Reshaping a minibinder against a GntR-type helix-turn-helix protein

The target is a protein containing a GntR-type helix-turn-helix domain, a fold common in bacterial transcription regulators.

Target sequence: MVCGRRIHGPRPDEGRFVRAQRDKAVRTALREMGVSLDIVISNASSKPIYEQIVLQMKDAILSGELEEGALLPSIRSLAGDLRISVITTKRAYAELEAQGFIETVQGKGSFVAGGNTELLREERLRHIEELLGRAVQEAQGIGLGLDEVKDMLDAVSQSE

The binder is a helical miniprotein of 93 residues.

Starting binder: MSLEEEFREKMRDFLYEELKDLLEDLTEEEREIAYEEIDDFIDESLEIIKYSESEEEFREKLDEAQKLMNLDEDFSGLYDLFEEYFKRYKAQQ

A model of the two together, with the target as the first chain:
Amino acid sequence: MVCGRRIHGPRPDEGRFVRAQRDKAVRTALREMGVSLDIVISNASSKPIYEQIVLQMKDAILSGELEEGALLPSIRSLAGDLRISVITTKRAYAELEAQGFIETVQGKGSFVAGGNTELLREERLRHIEELLGRAVQEAQGIGLGLDEVKDMLDAVSQSE
Amino acid sequence: MSLEEEFREKMRDFLYEELKDLLEDLTEEEREIAYEEIDDFIDESLEIIKYSESEEEFREKLDEAQKLMNLDEDFSGLYDLFEEYFKRYKAQQ
């Protein structure tokens, strides 16, 4: 034979099953804690901190990571988690609200806006075009042809 | 009143007016935190100015402090207060 192969697939799925259960539990716990925003603040960036927050929240909203109607963290909670000022955090939320990405309901909090689907659609299309442009630039940098990039897009779309 | 106390009051008055709408839109608890953050920024700014050798030196350090506090919109009046304090403090030394 043919090497002394494992007749069955990997070890009993205890390891894979346990990992899948842990991953699900982590996602559930994060969802139950309100909001799981992965915002990264850089003091080395040339952008003001409030703008870094605004851009990252817009990206999360436009990507669908934050769904319409999702409750955002309170000003105090986010400021504490990011270790930045309440003033900075409030400025970011005010800017997101001014741009129409969130709505604040006094006494209830701030939520991802659900109203202007035409504006959100235009912003999402612009975001998609930006991502594709970055992908094409990186592909050109390594000599990857356009047909290969199209094949990659097909593969990505099938993994939905 | 000492020079430092005079400028704390002036800087506080400026910042409270510039941030008035933001402060009014906060909850009472959040507003108390914001007041402490303003006072901490003022304290740090005065220390930076006292130990700076030149206006260029404290402007660089204050720009960094403002960025962390996100007070870098049109606060040109605040920089005028910083420059006045620097000149008067150094004249006392």

The site centres on a target helix carrying Val86, Ile87, Thr88, Lys90 and Arg91, with Ser85 just before it. Around it lie Ile75 and Arg76, Ile49 and Tyr50, and a loop running through Asn43 to Pro48. All structures and binding effects here are computed, and none has been tested experimentally. Each candidate is made by swapping residues in the incumbent, the best binder so far, and is compared with it.

1. Ala34→Leu + Glu73→Arg gives a large predicted loss. Ala34, in the binder's second helix, sits against target Ile87, while loop residue Glu73 only brushes target Tyr50 and Arg91. The candidate cannot be placed reliably. Leucine may crowd Ile87, or the new arginine may repel Arg91.

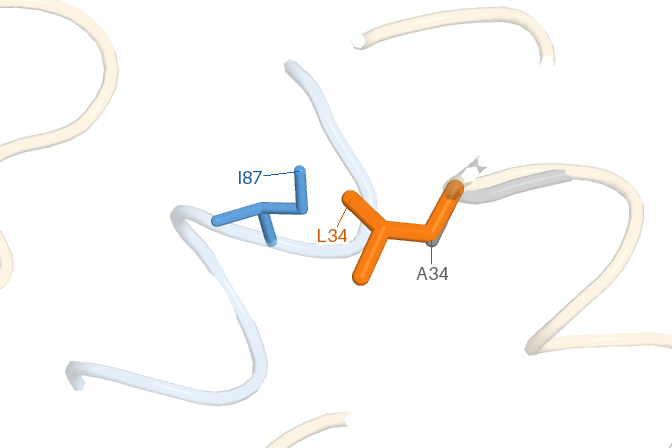
Ala34→Leu beside target Ile87, laid onto the earlier pose, with the old side chain gray, the new one orange and target residues blue. Dashes in these pictures mark polar contacts in a single prediction; the text counts only contacts that most of the models share.

2. With Leu22→Ser + Ala34→Trp, predicted binding is sharply reduced. Leu22, in the first helix, lies against target Ile87, Lys90 and Arg91, and serine offers far less nonpolar surface. Again no dependable pose emerges. Both candidates that enlarge Ala34 fare badly, suggesting a tight space, though each carries a second swap.

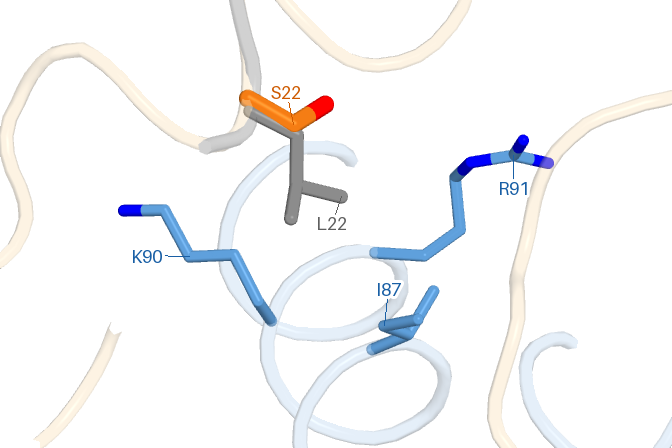
Leu22→Ser laid onto the earlier pose, with target Ile87, Lys90 and Arg91.

3. Leu26→Met produces a predicted gain and becomes the incumbent. In the loop after the first helix, leucine touched target Val86 and Lys90; methionine meets Ile87 and Lys90. As the pose adjusts, binder Leu22 leaves Ile87 and the backbone of binder Asp25 hydrogen-bonds to Lys90. The flexible, unbranched side chain may fit this surface more easily.

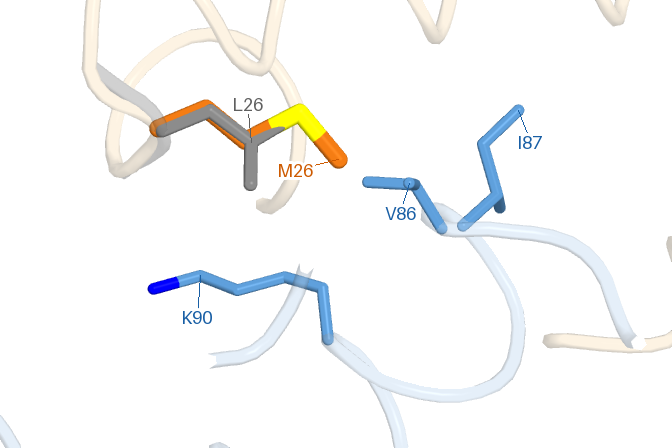
Leu26→Met with target Val86, Ile87 and Lys90, the old binder laid onto the new pose.

4. The modelled interaction gets much weaker with Glu29→Gln + Ile38→Tyr. Both lie in the second helix. Neutral glutamine gives up the salt bridge to target Arg76, while tyrosine still contacts target Ile87, in a shifted pose. Either the missing charge or the bulkier ring could be responsible.

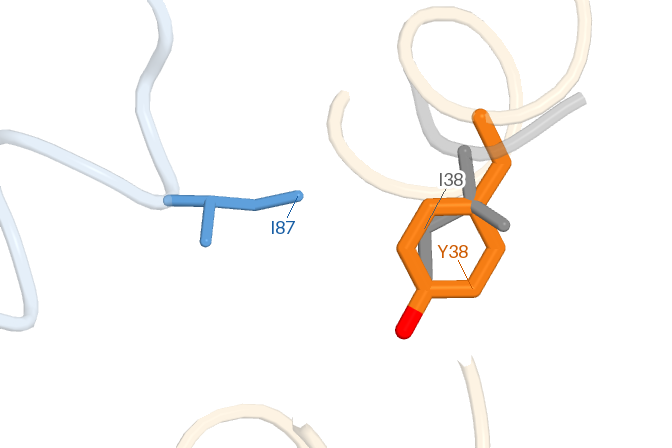
Ile38→Tyr next to target Ile87.

5. Leu19→Ser leaves predicted binding essentially unchanged, so the incumbent stays. This first-helix leucine rests on target Ile87, which serine hardly reaches. Binder Met26 picks up target Val86, and binder Glu37 loses its hydrogen bond to the Ile87 backbone. Leu19's contact appears dispensable.

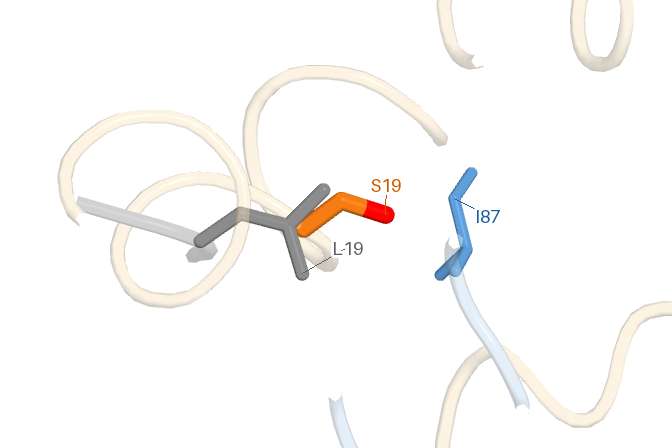
Leu19→Ser next to target Ile87.

6. Leu22→Glu + Asp40→Gln + Phe41→Ile brings a large predicted loss. Leu22 leaned on target Lys90 and Arg91, but glutamate holds neither, despite its complementary charge, and binder Asp25 loses its bond to Lys90. Positions 40 and 41 have little or no target contact before or after. Position 22 is the visible suspect, although replacing Phe41 could also disturb the binder's fold.

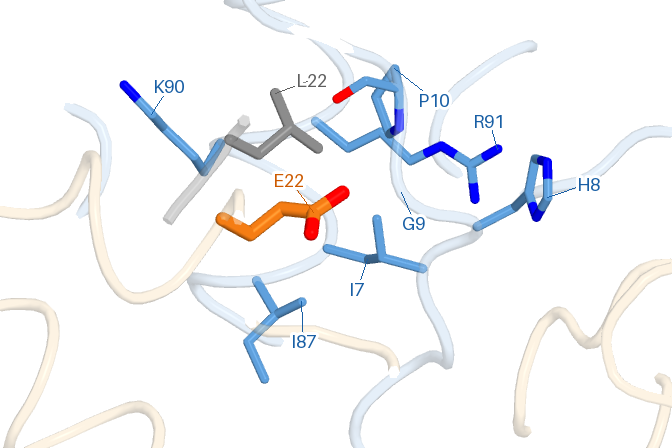
Leu22→Glu with target residues including Ile87, Lys90 and Arg91.

7. Predicted binding holds about level with Thr27→Ser + Glu47→Asp + Asn70→Asp, and none is kept. Positions 27 and 47 make no lasting target contact. In the loop after the third helix, Asp70 retains asparagine's backbone bond to target Arg91, touches Tyr50 and hydrogen-bonds to the Ile49 and Tyr50 backbone. Binder Glu37 loses its bond to Ile87, which may offset the additions.

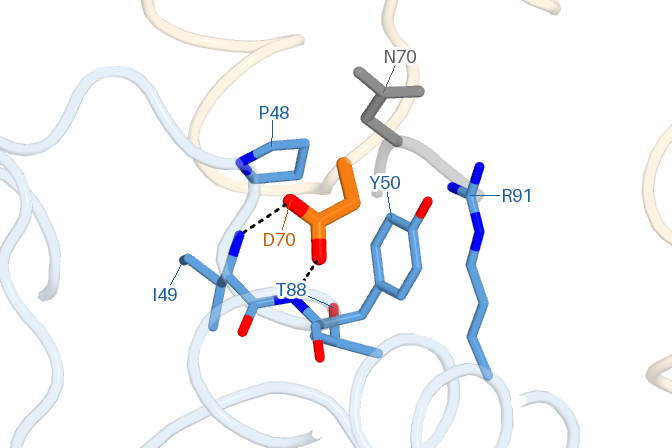
Asn70→Asp with target Pro48, Ile49, Tyr50, Thr88 and Arg91, the old binder laid onto the new pose.

8. Glu30→Arg + Leu71→Trp greatly reduces predicted binding. Glu30, in the second helix, grazed target Ile75 and Val86, and the backbone of loop residue Leu71 bonded to target Arg91. The new complex is too uncertain to read. Positive charge near target Arg76 and a large ring in the loop are both plausible liabilities.

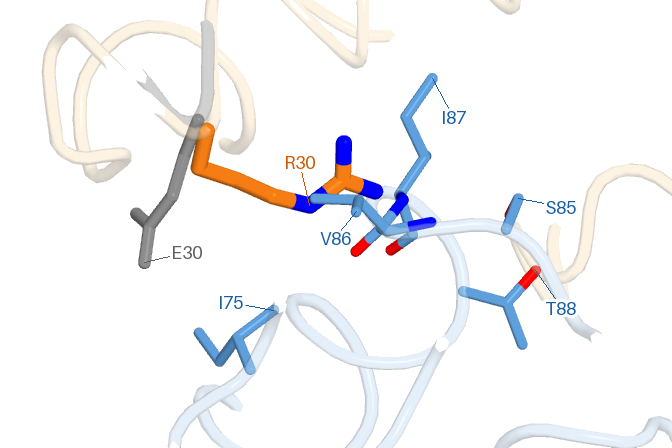
Glu30→Arg laid onto the earlier pose, with target Ile75 and Ser85 through Thr88.

9. Leu71→Glu makes no appreciable difference to the modelled interaction and is set aside. The loop position trades its backbone bond to target Arg91 for contact with Pro48. The pose moves, and binder Asp40 forms a salt bridge with target Arg16. New contacts in a rearranged complex need not add up to a predicted gain.

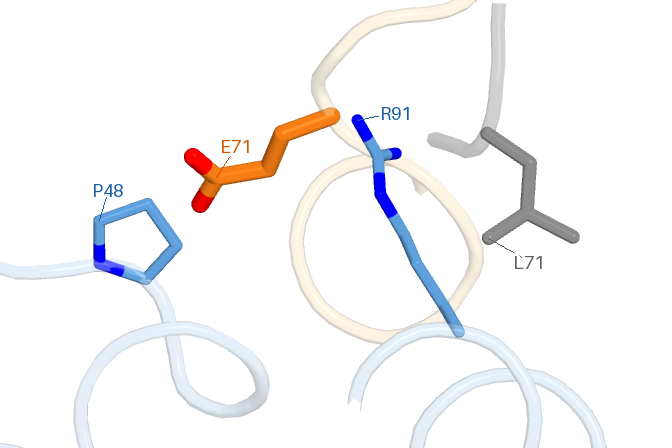
Leu71→Glu with target Pro48 and Arg91, the old binder laid onto the new pose.

10. For Leu22→Asp + Glu73→Gln, the result is a predicted loss. Aspartate forms a salt bridge with target Arg91 in place of leucine's packing against Lys90 and Arg91. Gln73 only skims target Tyr50, and binder Glu37 loses its bond to Ile87. An exposed charge pair may be a poor exchange for covering the nonpolar stems of lysine and arginine.

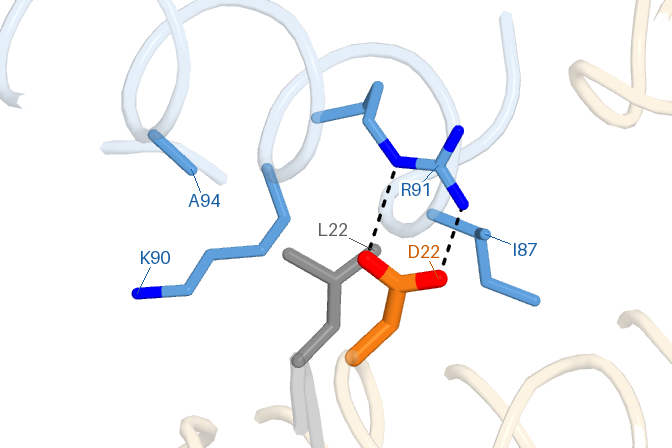
Leu22→Asp with target Ile87, Lys90, Arg91 and Ala94.

11. Leu22→Ile + Leu68→Asn improves predicted binding and takes over as incumbent. Isoleucine preserves the nonpolar contact with target Lys90 and Arg91. In the third helix, Asn68 keeps the backbone bond to target Thr88 and adds contact with Ile84. Binder Met26 and Glu30 settle against target Val86 and Ile75, respectively, though binder Glu37's bond to Ile87 goes. The fit may be closer overall, but neither swap can be credited alone.

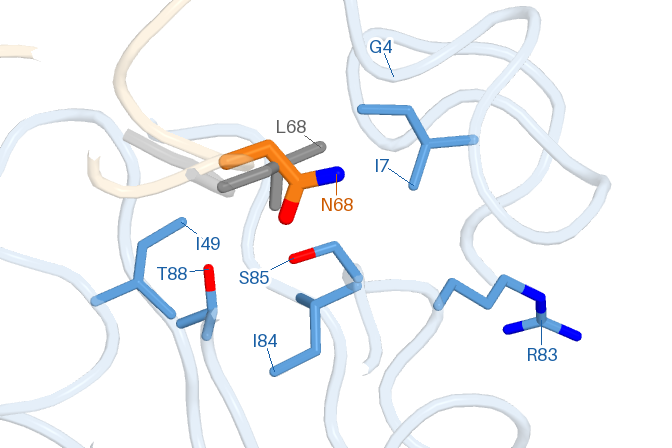
Leu68→Asn with target residues including Ile84, Ser85 and Thr88.

12. A large predicted loss follows Glu37→Met + Glu73→Lys. In the incumbent, second-helix Glu37 lies against target Ser85 and hydrogen-bonds to the Val86 backbone, while Glu73 now forms a salt bridge with target Arg91. The swaps remove both carboxylates, and no trustworthy pose remains. Either could matter.

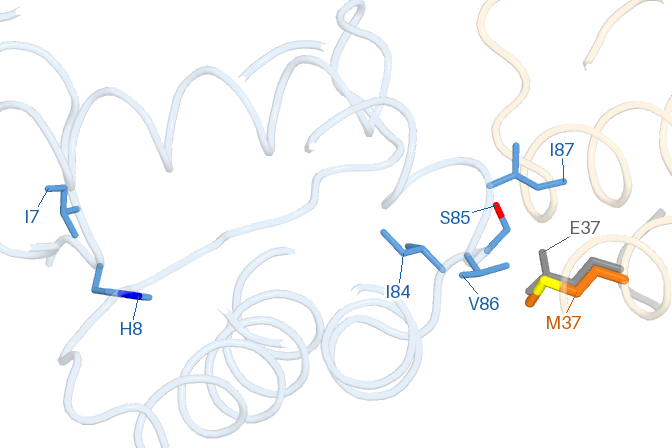
Glu37→Met with target residues including His8, Ser85, Val86 and Ile87.

13. Glu37→Thr on its own weakens the modelled interaction. Threonine scarcely reaches target Ser85, the Val86 backbone bond disappears, and the pose shifts. Val86 begins a helix, where exposed backbone NH groups suit a negatively charged acceptor. Threonine probably lacks the reach and charge to cap it.

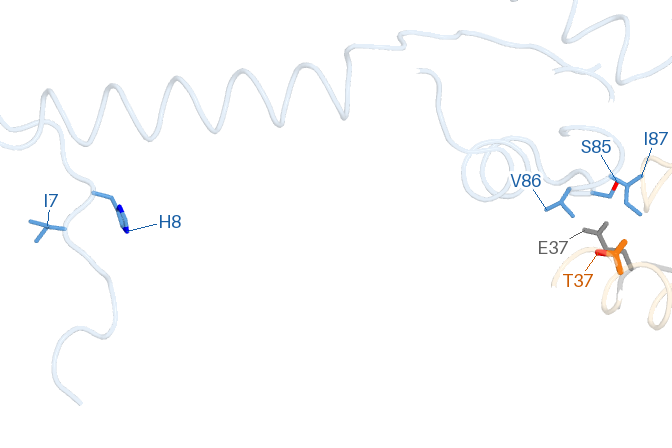
Glu37→Thr with target Ile7, His8, Ser85, Val86 and Ile87.

14. Phe58→Tyr + Asp63→Tyr + Lys67→Arg yields a predicted gain, and all three third-helix swaps pass into the new incumbent. Lys67 only grazed target Asn43 and Ile49. Arginine lies against Asn43 and hydrogen-bonds to it and to the backbone of Ser45 and Lys47. Position 63, previously out of contact, bonds to the Asn43 backbone, while 58 stays off the interface. Binder Glu37 and Asn70 also gain bonds to target Ser85 and Arg91, respectively. Engaging the target loop probably helps, with arginine's guanidinium able to serve several acceptors.

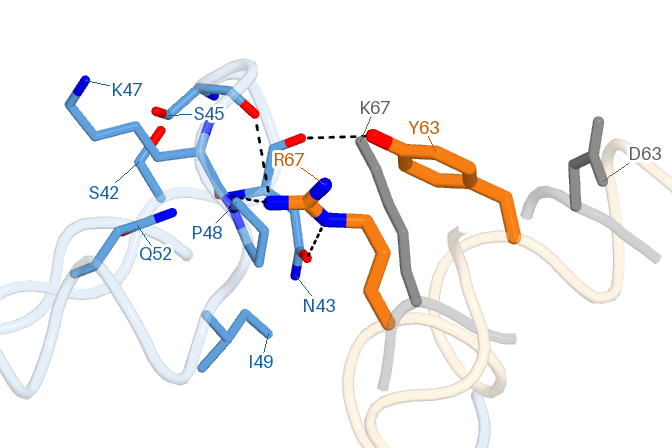
Lys67→Arg and Asp63→Tyr with target residues including Asn43, Ser45 and Lys47.

15. Predicted binding is reduced by Arg67→Thr. The short side chain loses the hydrogen bonds to the target loop and makes only glancing contact with Asn43 and Ile49. Binder Asn68 also leaves target Ile84, and binder Asn70 loses its new bond to Arg91. This single swap supports a contribution from Arg67 itself.

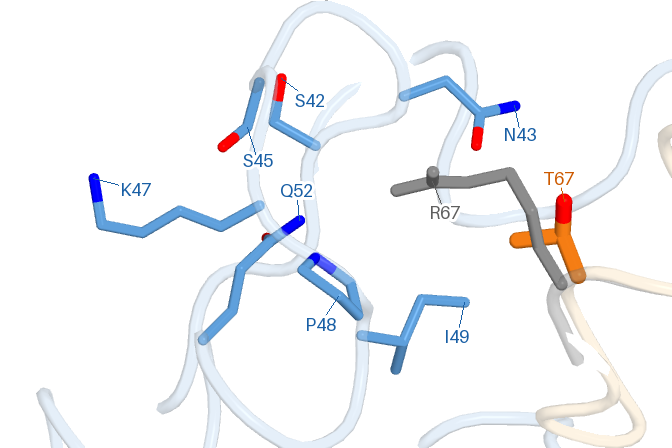
Arg67→Thr with target residues including Asn43, Ser45, Lys47 and Ile49.

16. Lys61→Glu + Arg67→Phe makes the modelled interaction far weaker. Position 61 stays clear of the target. Phenylalanine rests against target Ser42, Asn43 and Ile49 but cannot donate arginine's hydrogen bonds, and binder Ile22, Glu37 and Asn68 lose contacts too. Bulk seems unable to replace polar bonding here, though the charge reversal at 61 may contribute.

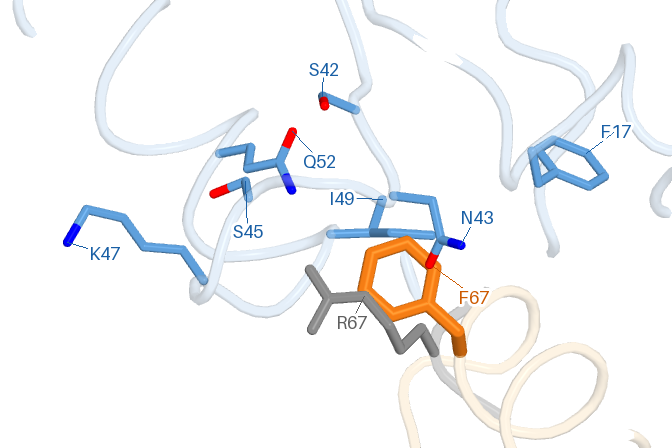
Arg67→Phe with target residues including Ser42, Asn43 and Ile49.

17. Glu37→Leu causes a large predicted loss. Leucine still touches target Ser85 but forfeits the hydrogen bonds to His8, Ser85 and the Val86 backbone. Fresh contacts from binder Arg67, Asn68 and Met69 do not compensate. As with threonine, the likely problem is leaving these polar groups without a carboxylate partner.

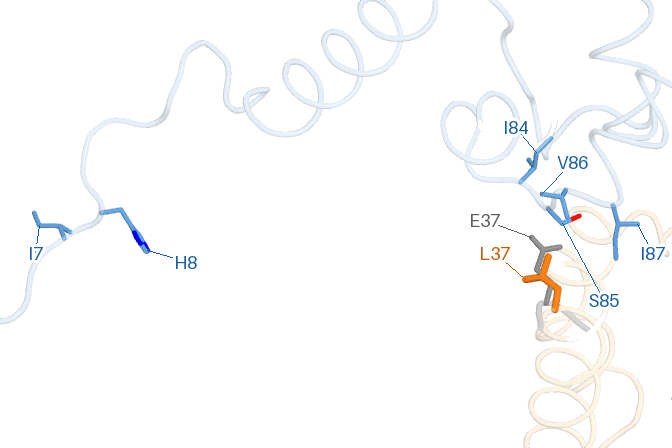
Glu37→Leu with target residues including His8, Ser85, Val86 and Ile87.

The best design overall is candidate 14, carrying Leu22→Ile + Leu26→Met + Phe58→Tyr + Asp63→Tyr + Lys67→Arg + Leu68→Asn. It shows a large predicted gain over the start, and its interface is modelled with confidence.

Final binder: MSLEEEFREKMRDFLYEELKDILEDMTEEEREIAYEEIDDFIDESLEIIKYSESEEEYREKLYEAQRNMNLDEDFSGLYDLFEEYFKRYKAQQ

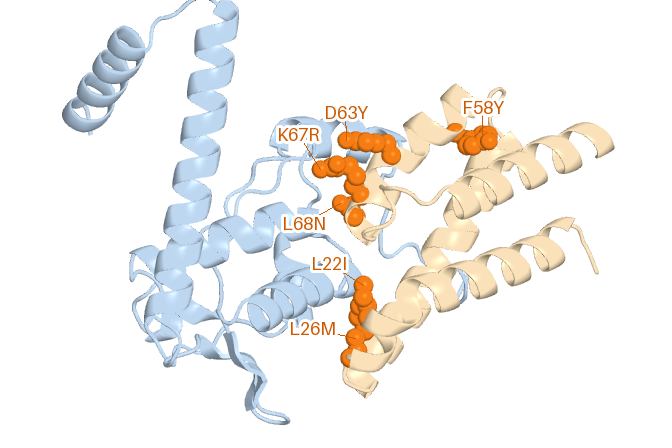
The final complex, with the target pale blue, the binder pale orange and side chains that differ from the start as orange spheres.

For this target, the predictions favor a nonpolar patch flanked by well-placed hydrogen bonds. Binder Ile22 and Met26 cover target Ile87 and Lys90, with Ala34 and Ile38 also against Ile87 and Ile33 against Arg76 and Val86. Leu19 appears more forgiving. The clearest polar preferences are glutamate at binder position 37, for target Ser85 and the Val86 backbone, and arginine at 67, for the target loop from Asn43 to Lys47. Binder Tyr63, Asn68 and the Glu29 salt bridge to target Arg76 belong to the favored arrangement, though their separate worth is untested.

The predictions argue most directly against short or nonpolar replacements at 37 and against shortening 67. From combined swaps, they also suggest avoiding polar residues at 22, bulk at 34, an aromatic ring at 38 or 67, and positive charge at 30 or 73, near the target's arginines.